# Fitting a minibinder to human Ephrin type-A receptor 2

The surface that the binder covers on human Ephrin type-A receptor 2 is mostly one helix, bearing a tyrosine and positively charged side chains, along with the loop before it and a neighbouring patch. The 94-residue minibinder meets it with two helices and a loop.

Target sequence: GSSGSSGEGVPFRTVSEWLESIKMQQYTEHFMAAGYTAIEKVVQMTNDDVKRIGVRLPGHQKRIAYSLLGLKDQVNTVGIPISGPSSG

Starting binder: NPPYTEDTEEGAAILSKFLDEVKAILEKHLPSIQIRVAIFVEIVDAVEKYGKNADAIIAATEKKVRELAKDPEAVMAELREKIEEYVEKIEALP

Folding the sequences together gives this model.
Amino acid sequence: GSSGSSGEGVPFRTVSEWLESIKMQQYTEHFMAAGYTAIEKVVQMTNDDVKRIGVRLPGHQKRIAYSLLGLKDQVNTVGIPISGPSSG
Amino acid sequence: NPPYTEDTEEGAAILSKFLDEVKAILEKHLPSIQIRVAIFVEIVDAVEKYGKNADAIIAATEKKVRELAKDPEAVMAELREKIEEYVEKIEALP
Repeated sequence: GSSGSSGEGVPFRTVSEWLESIKMQQYTEHFMAAGYTAIEKVVQMTNDDVKRIGVRLPGHQKRIAYSLLGLKDQVNTVGIPISGPSSG
Repeated sequence: NPPYTEDTEEGAAILSKFLDEVKAILEKHLPSIQIRVAIFVEIVDAVEKYGKNADAIIAATEKKVRELAKDPEAVMAELREKIEEYVEKIEALP
């Protein structure tokens, strides 16, 4: 049985969608202003990066940081978002 | 209104320690990072939403844990203890 191809249900296509899911949509502009405009860029962020863009509250920092772990895992499990490579 | 502990540095520290402990519990019981994150986010959201209402935080947490965890009773036993401890510390602040 192959279990590796089910990632098409990845819920987060945009940074704002991801932030809304964790109730941190107030920070969407902070992410965008710093250049974190796509999920692939966001998954590269560190805890220090989250602080740099202006997330000052420890609870918010930890919510965002831990959610990044799930986001990274989701991207890694799916690989590159593949919805576009149907050439033909 | 402050969402949970924004009013004081002591409250922020209590929340930070609580969240570290929650992460440890989730990592101990739940092998899937996707499940751990979903539950963690629910807990943080419940803390922000319900503030000092430990019963409400626990109820929201338990609902999510029961949806996602194979052994929700073991996970909830530890989480409930930490949620009550967190709220008790927050209530003790002046």

All structures and binding outcomes here are computed, not measured. Each variant is made from the best design so far and compared with it, and all mutations are in the binder.

## 1. Arg36Val

Would switching to Arg36Val improve binding?

No, a large setback is predicted. Arg36, in the binder's second helix, lies against target Tyr66, and with valine there the binder cannot be placed reliably. A short, branched side chain may lack the reach and suit the helix poorly.

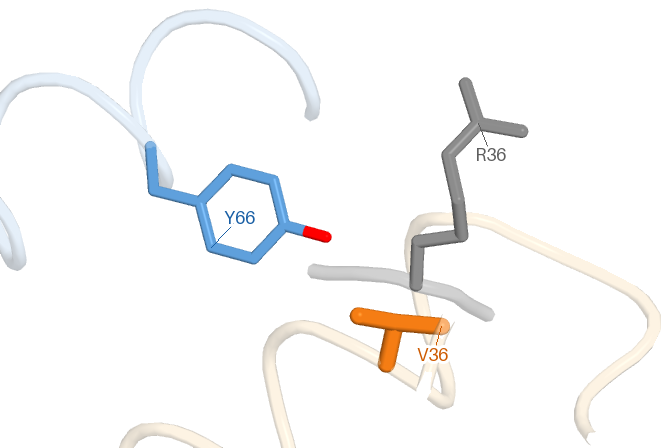
Arg36Val beside target Tyr66, with the old side chain gray, the new one orange and the target's residues blue. These views use one predicted model apiece and draw its polar contacts as dashes; some don't hold up in repeat predictions, and the text doesn't count them.

## 2. Lys23Ile

Is Lys23Ile likely to hurt the interaction?

No, it is predicted to help, and this becomes the best design so far. Both side chains rest on target Tyr66 from the binder's first helix. Isoleucine probably offers the aromatic ring a better nonpolar surface, and removes a positive charge facing an already positive patch.

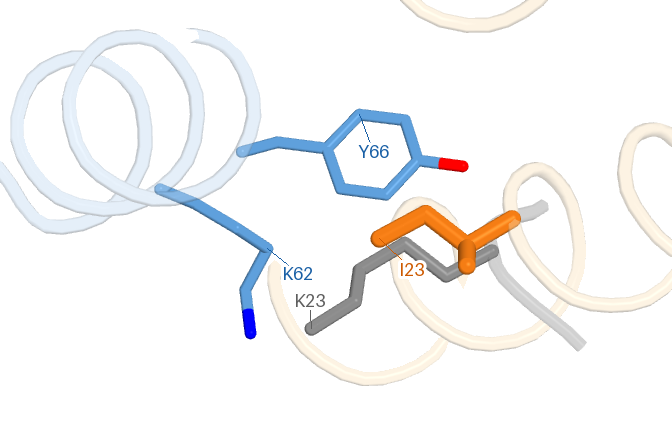
Lys23Ile with target Lys62 and Tyr66.

## 3. Ser16Asn

Would I regret ordering Ser16Asn?

Not really; predicted binding is about the same, and serine stays. In the first helix, Ser16 only grazes target Lys62. Asparagine also brushes target Pro58, but such light contacts seem to add little.

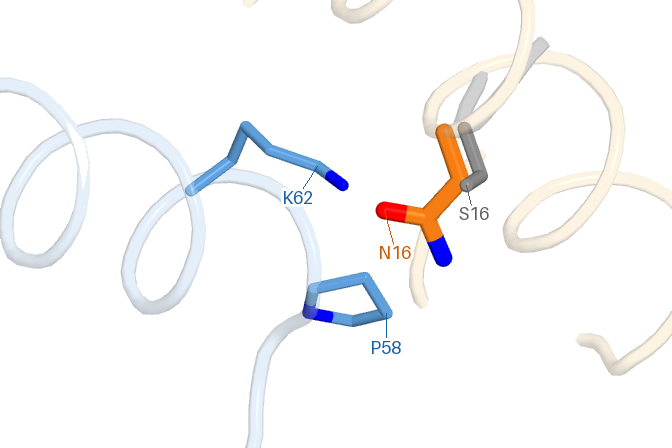
Ser16Asn near target Pro58 and Lys62.

## 4. Glu6Thr/Ile23Val/Gln34Asp/Glu42Lys

What should Glu6Thr/Ile23Val/Gln34Asp/Glu42Lys do to binding strength?

It is expected to weaken it greatly, and no dependable complex emerges. Beforehand, binder Gln34 hydrogen-bonds to target Gln74 and the Gly70 backbone, and binder Glu6 to the target's Gly59 backbone. Shorter replacements may not reach. Valine also offers target Tyr66 less surface, and binder Lys42 could repel target Lys23, so the blame cannot be assigned.

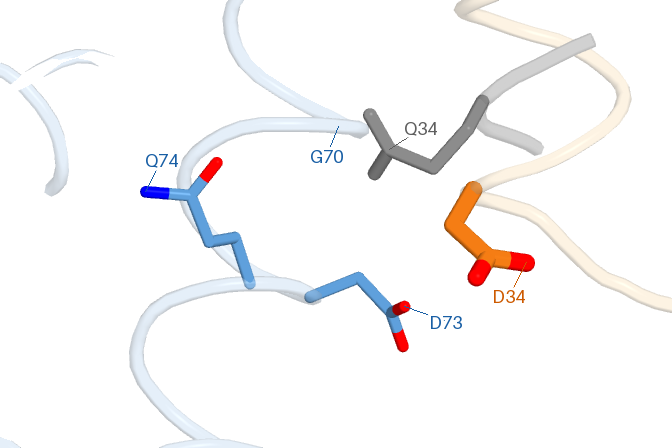
Gln34Asp with target Gly70, Asp73 and Gln74.

## 5. Arg36Asp

Would Arg36Asp improve on the best design so far?

No, it is a predicted setback. Binder Arg36 both leans on target Tyr66 and hydrogen-bonds to it, while aspartate keeps the contact without the bond. Together with the valine result, this suggests that arginine's length and hydrogen-bond donors are useful here.

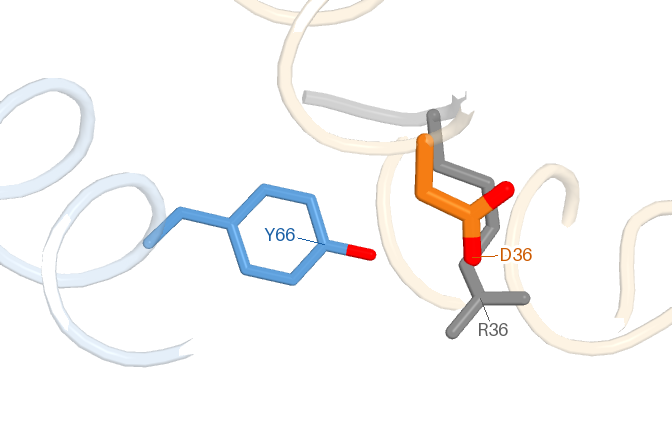
Arg36Asp beside target Tyr66.

## 6. Ala12Phe/Ser16Ala/Phe40His/Glu48Tyr

Could Ala12Phe/Ser16Ala/Phe40His/Glu48Tyr harm the interaction?

Yes, the predicted harm is large. Binder Tyr48 reaches target Leu57, Gly59 and His60 but gives up glutamate's salt bridge to target Arg63. Binder His40 keeps phenylalanine's contacts with target Lys62, Arg63 and Tyr66, using a more polar ring. Either could be costly, though neither is tested alone. New contacts, including closer packing of binder Phe12 on target Pro58, do not compensate.

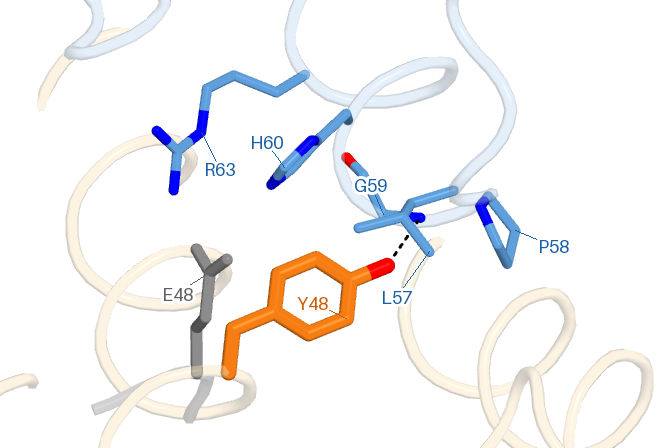
Glu48Tyr among target Leu57, Gly59, His60 and Arg63.

## 7. Ile23Ser/Gln34Glu/Arg36Tyr/Asp45Thr

Is Ile23Ser/Gln34Glu/Arg36Tyr/Asp45Thr an order I would regret?

Probably; computed binding is far worse, with no trustworthy placement. The variant replaces two partners of target Tyr66, the glutamine that donates a hydrogen bond to target Gly70, and the aspartate paired with target Lys23. Any of these might contribute.

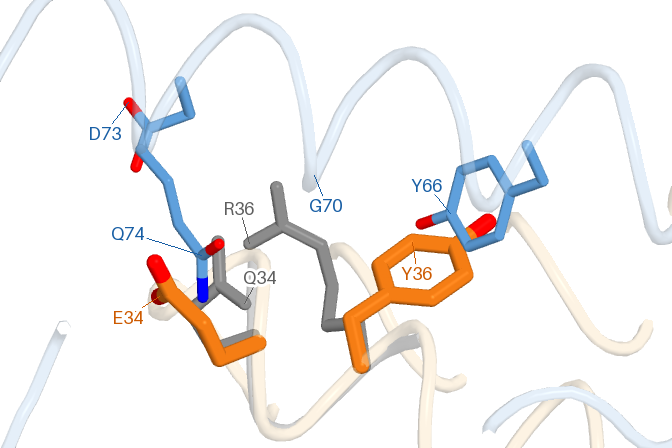
Gln34Glu and Arg36Tyr laid onto the earlier design's pose, with target Tyr66, Gly70, Asp73 and Gln74.

## 8. Tyr4Gln/Glu6Val/Leu15Ala/Ile23Glu

What would you expect from Tyr4Gln/Glu6Val/Leu15Ala/Ile23Glu?

Much weaker predicted binding. Binder positions 4, 6 and 15 lose their contacts along target Leu57 to Gly59. Binder Glu23 still meets target Tyr66, but puts a charge where a nonpolar side chain has served well. Both effects plausibly matter.

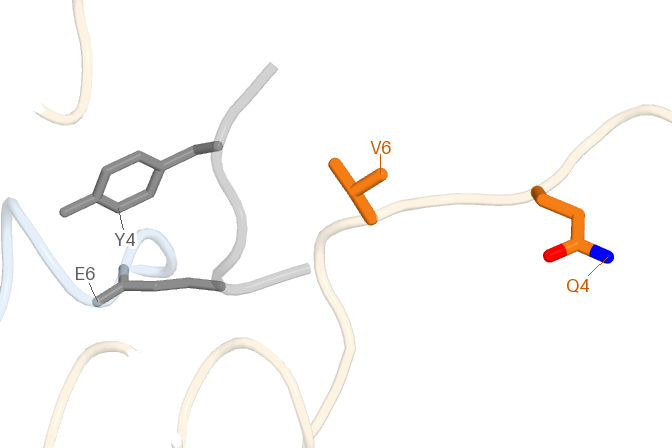
Glu6Val and Tyr4Gln, with the old binder laid onto the new pose.

## 9. Leu19Met/Asp20Gly/Val37Ile/Val44Lys

Would moving to Leu19Met/Asp20Gly/Val37Ile/Val44Lys be an improvement?

No, the prediction is a large setback, with no convincing bound arrangement. Glycine removes binder Asp20's salt bridge to target Lys62 and may loosen the first helix. Lysine at binder position 44 could repel target Arg63, and isoleucine at 37 could crowd target Tyr66 and Ser67. Their separate effects are unknown.

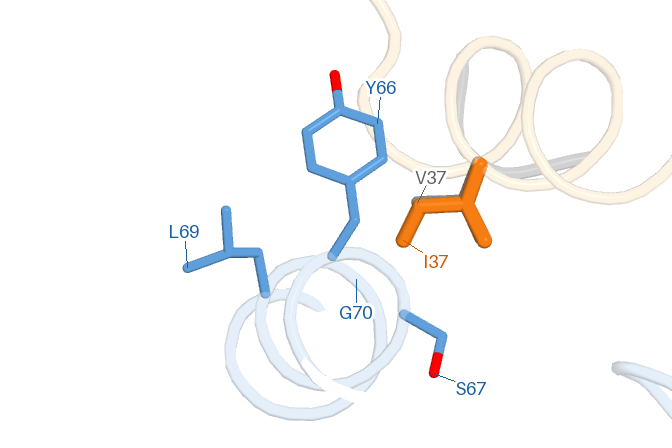
Val37Ile laid onto the earlier design's pose, with target Tyr66, Ser67, Leu69 and Gly70.

## 10. Glu6Lys/Ala12Glu/Ile23Glu/Glu48Pro

Is Glu6Lys/Ala12Glu/Ile23Glu/Glu48Pro likely to hurt binding?

Yes, severely, according to the prediction. Binder position 6 lets go of target Leu57 to Gly59, and position 48 loses its bonds to target His60 and Arg63. The new glutamates touch target Pro58 and Tyr66, where charge may be unwelcome, and proline may distort the second helix. No single cause is isolated.

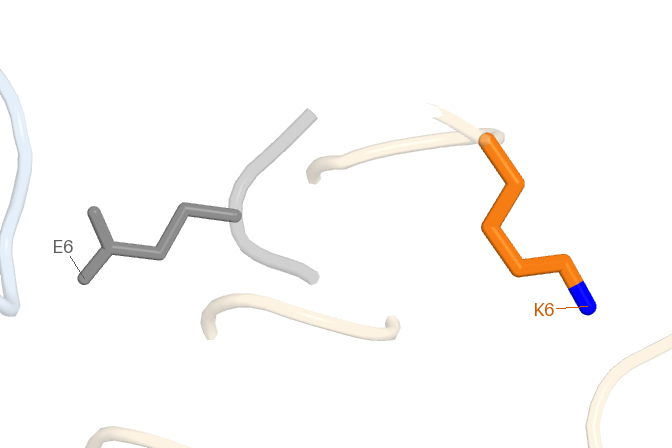
Glu6Lys, with the old binder laid onto the new pose.

## 11. Ile33Ala

Would I be sorry to have ordered Ile33Ala?

Probably; modelled binding gets far worse. From the second helix, Ile33 nestles against target Tyr66, Leu69, Gly70 and Asp73, whereas alanine only skims Gly70. Binder Gln34 also loses its hydrogen bond to that glycine, suggesting that nonpolar bulk at 33 seats this end of the helix.

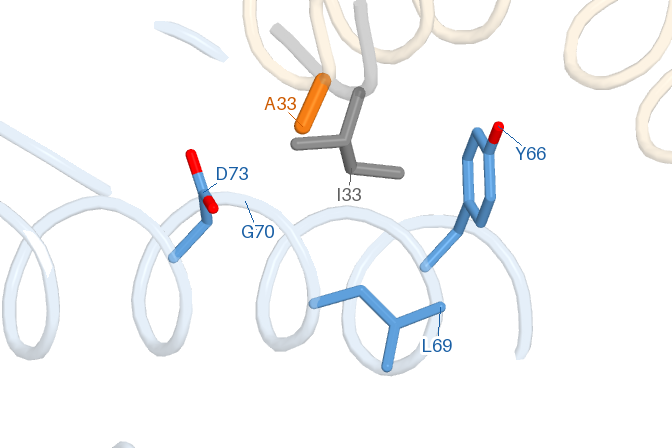
Ile33Ala facing target Tyr66, Leu69, Gly70 and Asp73.

## 12. Val44Ala

What, if anything, should Val44Ala do to binding?

It is predicted to strengthen it greatly, and this becomes the best design so far. Alanine keeps valine's contact with target Arg63, which now also hydrogen-bonds to the binder backbone at 44 and forms a salt bridge with binder Asp45. The smaller side chain probably makes room for the arginine, and alanine also favors a helix.

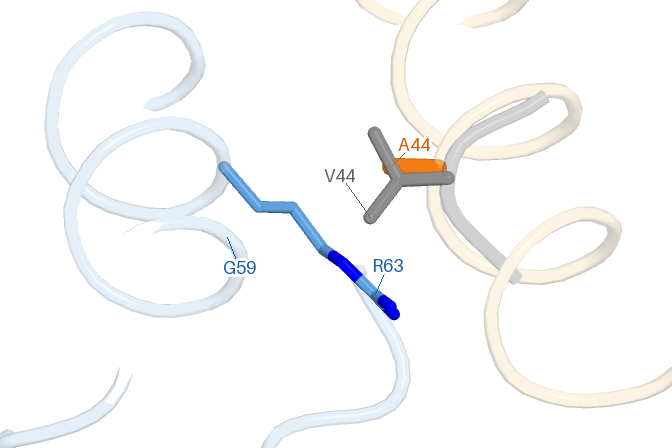
Val44Ala with target Gly59 and Arg63.

## 13. Val41Ala

Would adopting Val41Ala improve the design?

No, it is a computed setback. Val41, about a helical turn from binder Ala44, touches target Ile22 and Arg63, and alanine keeps only Ile22. Here the bulk seems to supply useful packing, which contacts gained elsewhere do not replace.

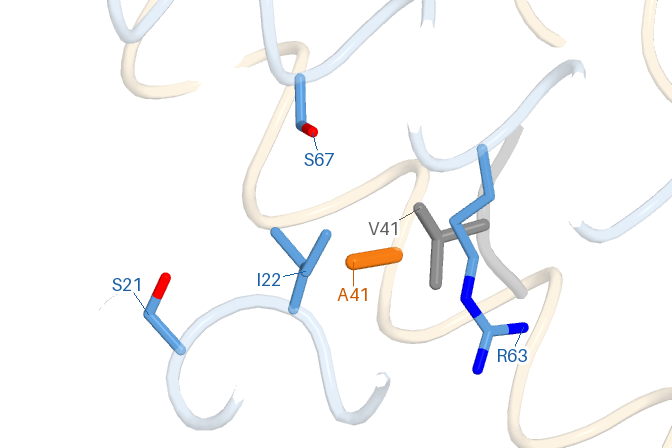
Val41Ala among target Ser21, Ile22, Arg63 and Ser67.

## 14. Glu6Gln

Might Glu6Gln damage the interaction?

No, it is predicted to stay about the same, and the variant is not kept. From the binder's loop, both residues touch target Leu57 and Pro58 and hydrogen-bond to the Gly59 backbone. The negative charge appears dispensable.

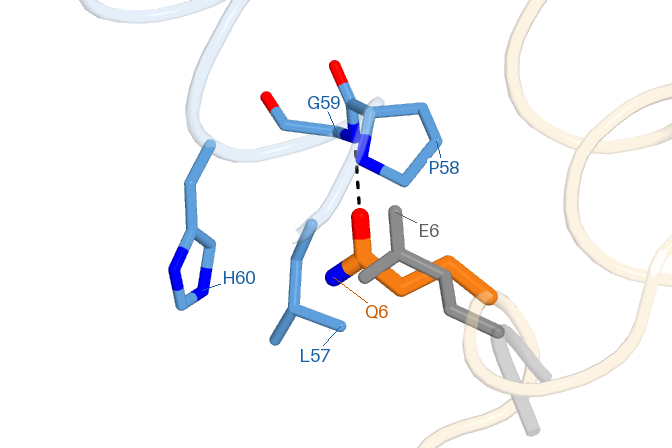
Glu6Gln beside target Leu57 to His60.

## 15. Leu19Tyr

Is Leu19Tyr a choice I would regret?

Not really; predicted binding hardly moves, and leucine stays. Tyrosine keeps this first-helix position's contact with target Lys62 and adds Gly59. However, binder Ala44 and Asp45 lose their bonds to target Arg63, so gains and losses may cancel.

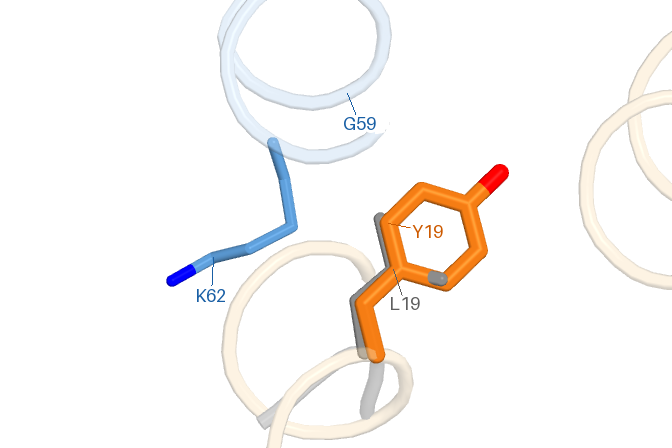
Leu19Tyr with target Gly59 and Lys62.

## 16. Ile33Leu

How would you expect Ile33Leu to affect binding?

Essentially no effect is predicted, so isoleucine remains. Leucine still meets target Leu69 and Asp73, and trades Tyr66 for Gly70. Set beside the alanine result, this suggests that nonpolar size matters more than exact branching.

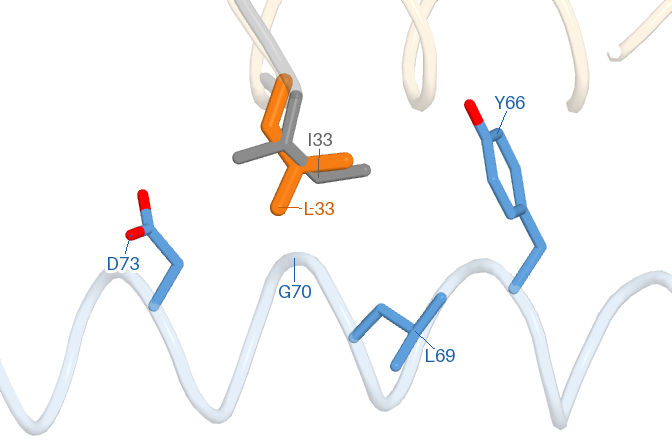
Ile33Leu facing target Tyr66, Leu69, Gly70 and Asp73.

## 17. Asn1Gly/Glu6Gln/Ala12Gly/Ser16Thr

Would swapping to Asn1Gly/Glu6Gln/Ala12Gly/Ser16Thr improve binding?

Yes, an improvement is predicted, and all four mutations join the best design so far. Binder position 1 still has no lasting contact, 6 and 12 keep theirs, and Thr16 adds only a light touch on target Pro58. Binder Lys49 even approaches the like-charged target Lys23. The contacts do not explain the gain, and no one mutation can be credited.

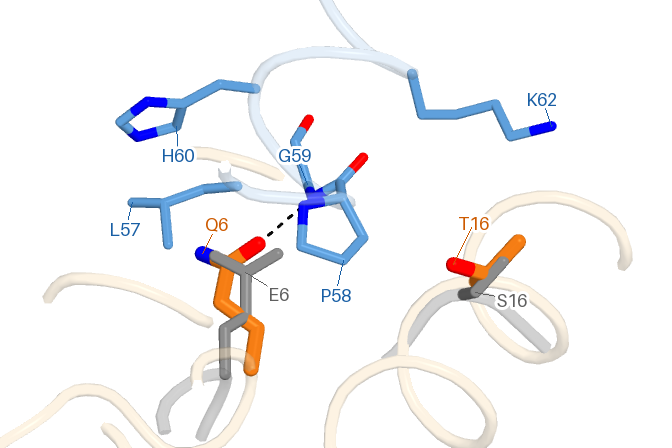
Glu6Gln and Ser16Thr with target Leu57 to His60 and Lys62.

## 18. Gln6Ala

Is Gln6Ala likely to hurt the interaction?

No, modelled binding is about level, and glutamine stays. Alanine retains target Pro58 but loses Leu57 and the hydrogen bond to Gly59, so those loop contacts seem to contribute little in this design.

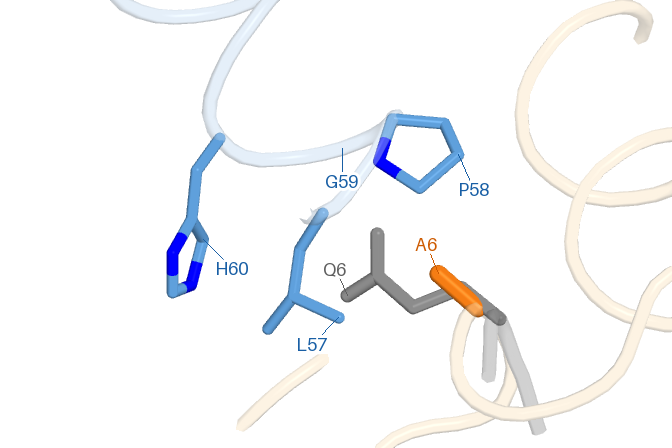
Gln6Ala beside target Leu57 to His60.

## 19. Gln6Glu

Would I regret ordering Gln6Glu?

Not really; predicted binding is essentially unchanged, and glutamine is retained. Glutamate makes the same contacts with target Leu57, Pro58 and Gly59, again suggesting that the two are interchangeable here.

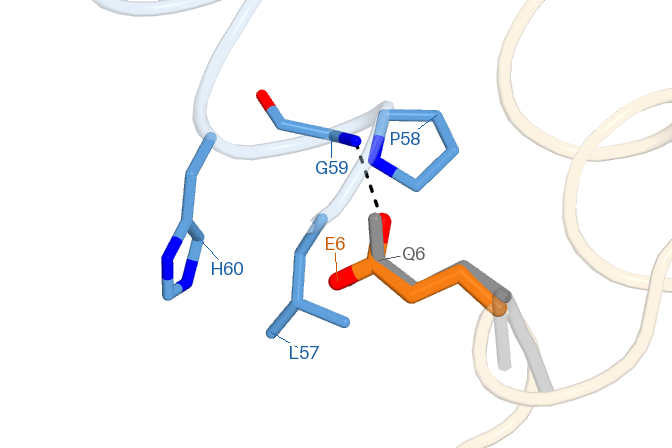
Gln6Glu beside target Leu57 to His60.

## What does this target want from a binder?

The overall best is variant 17, which carries Asn1Gly/Glu6Gln/Ala12Gly/Ser16Thr/Lys23Ile/Val44Ala. It is predicted to bind far better than the start, with a confidently modelled interface.

Final binder: GPPYTQDTEEGGAILTKFLDEVIAILEKHLPSIQIRVAIFVEIADAVEKYGKNADAIIAATEKKVRELAKDPEAVMAELREKIEEYVEKIEALP

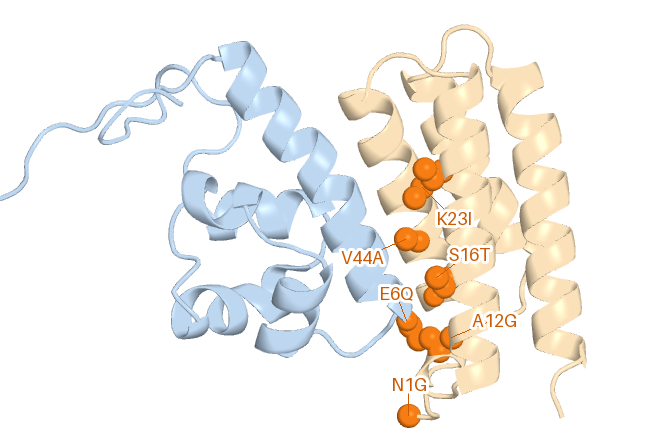
The whole final complex, with the target pale blue, the binder pale orange and side chains that differ from the start as orange spheres.

Around target Tyr66, the predictions favor nonpolar isoleucine at binder position 23, isoleucine or leucine at 33, and a long, hydrogen-bonding arginine at 36. Around target Arg63, they favor a small alanine at binder position 44 but the fuller valine at 41.

Other binder residues look worth keeping, although they are mutated only in groups. Val37 and Phe40 supply nonpolar packing, and Gln34 supplies hydrogen bonds. The acidic Asp20, Asp45 and Glu48 form salt bridges with the target's Lys62, Lys23 and Arg63. Binder position 6 is more forgiving, accepting glutamate, glutamine or alanine.

The predictions argue against alanine at binder positions 33 or 41, and against valine or aspartate at 36. Less certainly, they discourage new lysines facing this positive surface, and proline or glycine in place of the helices' salt-bridging residues.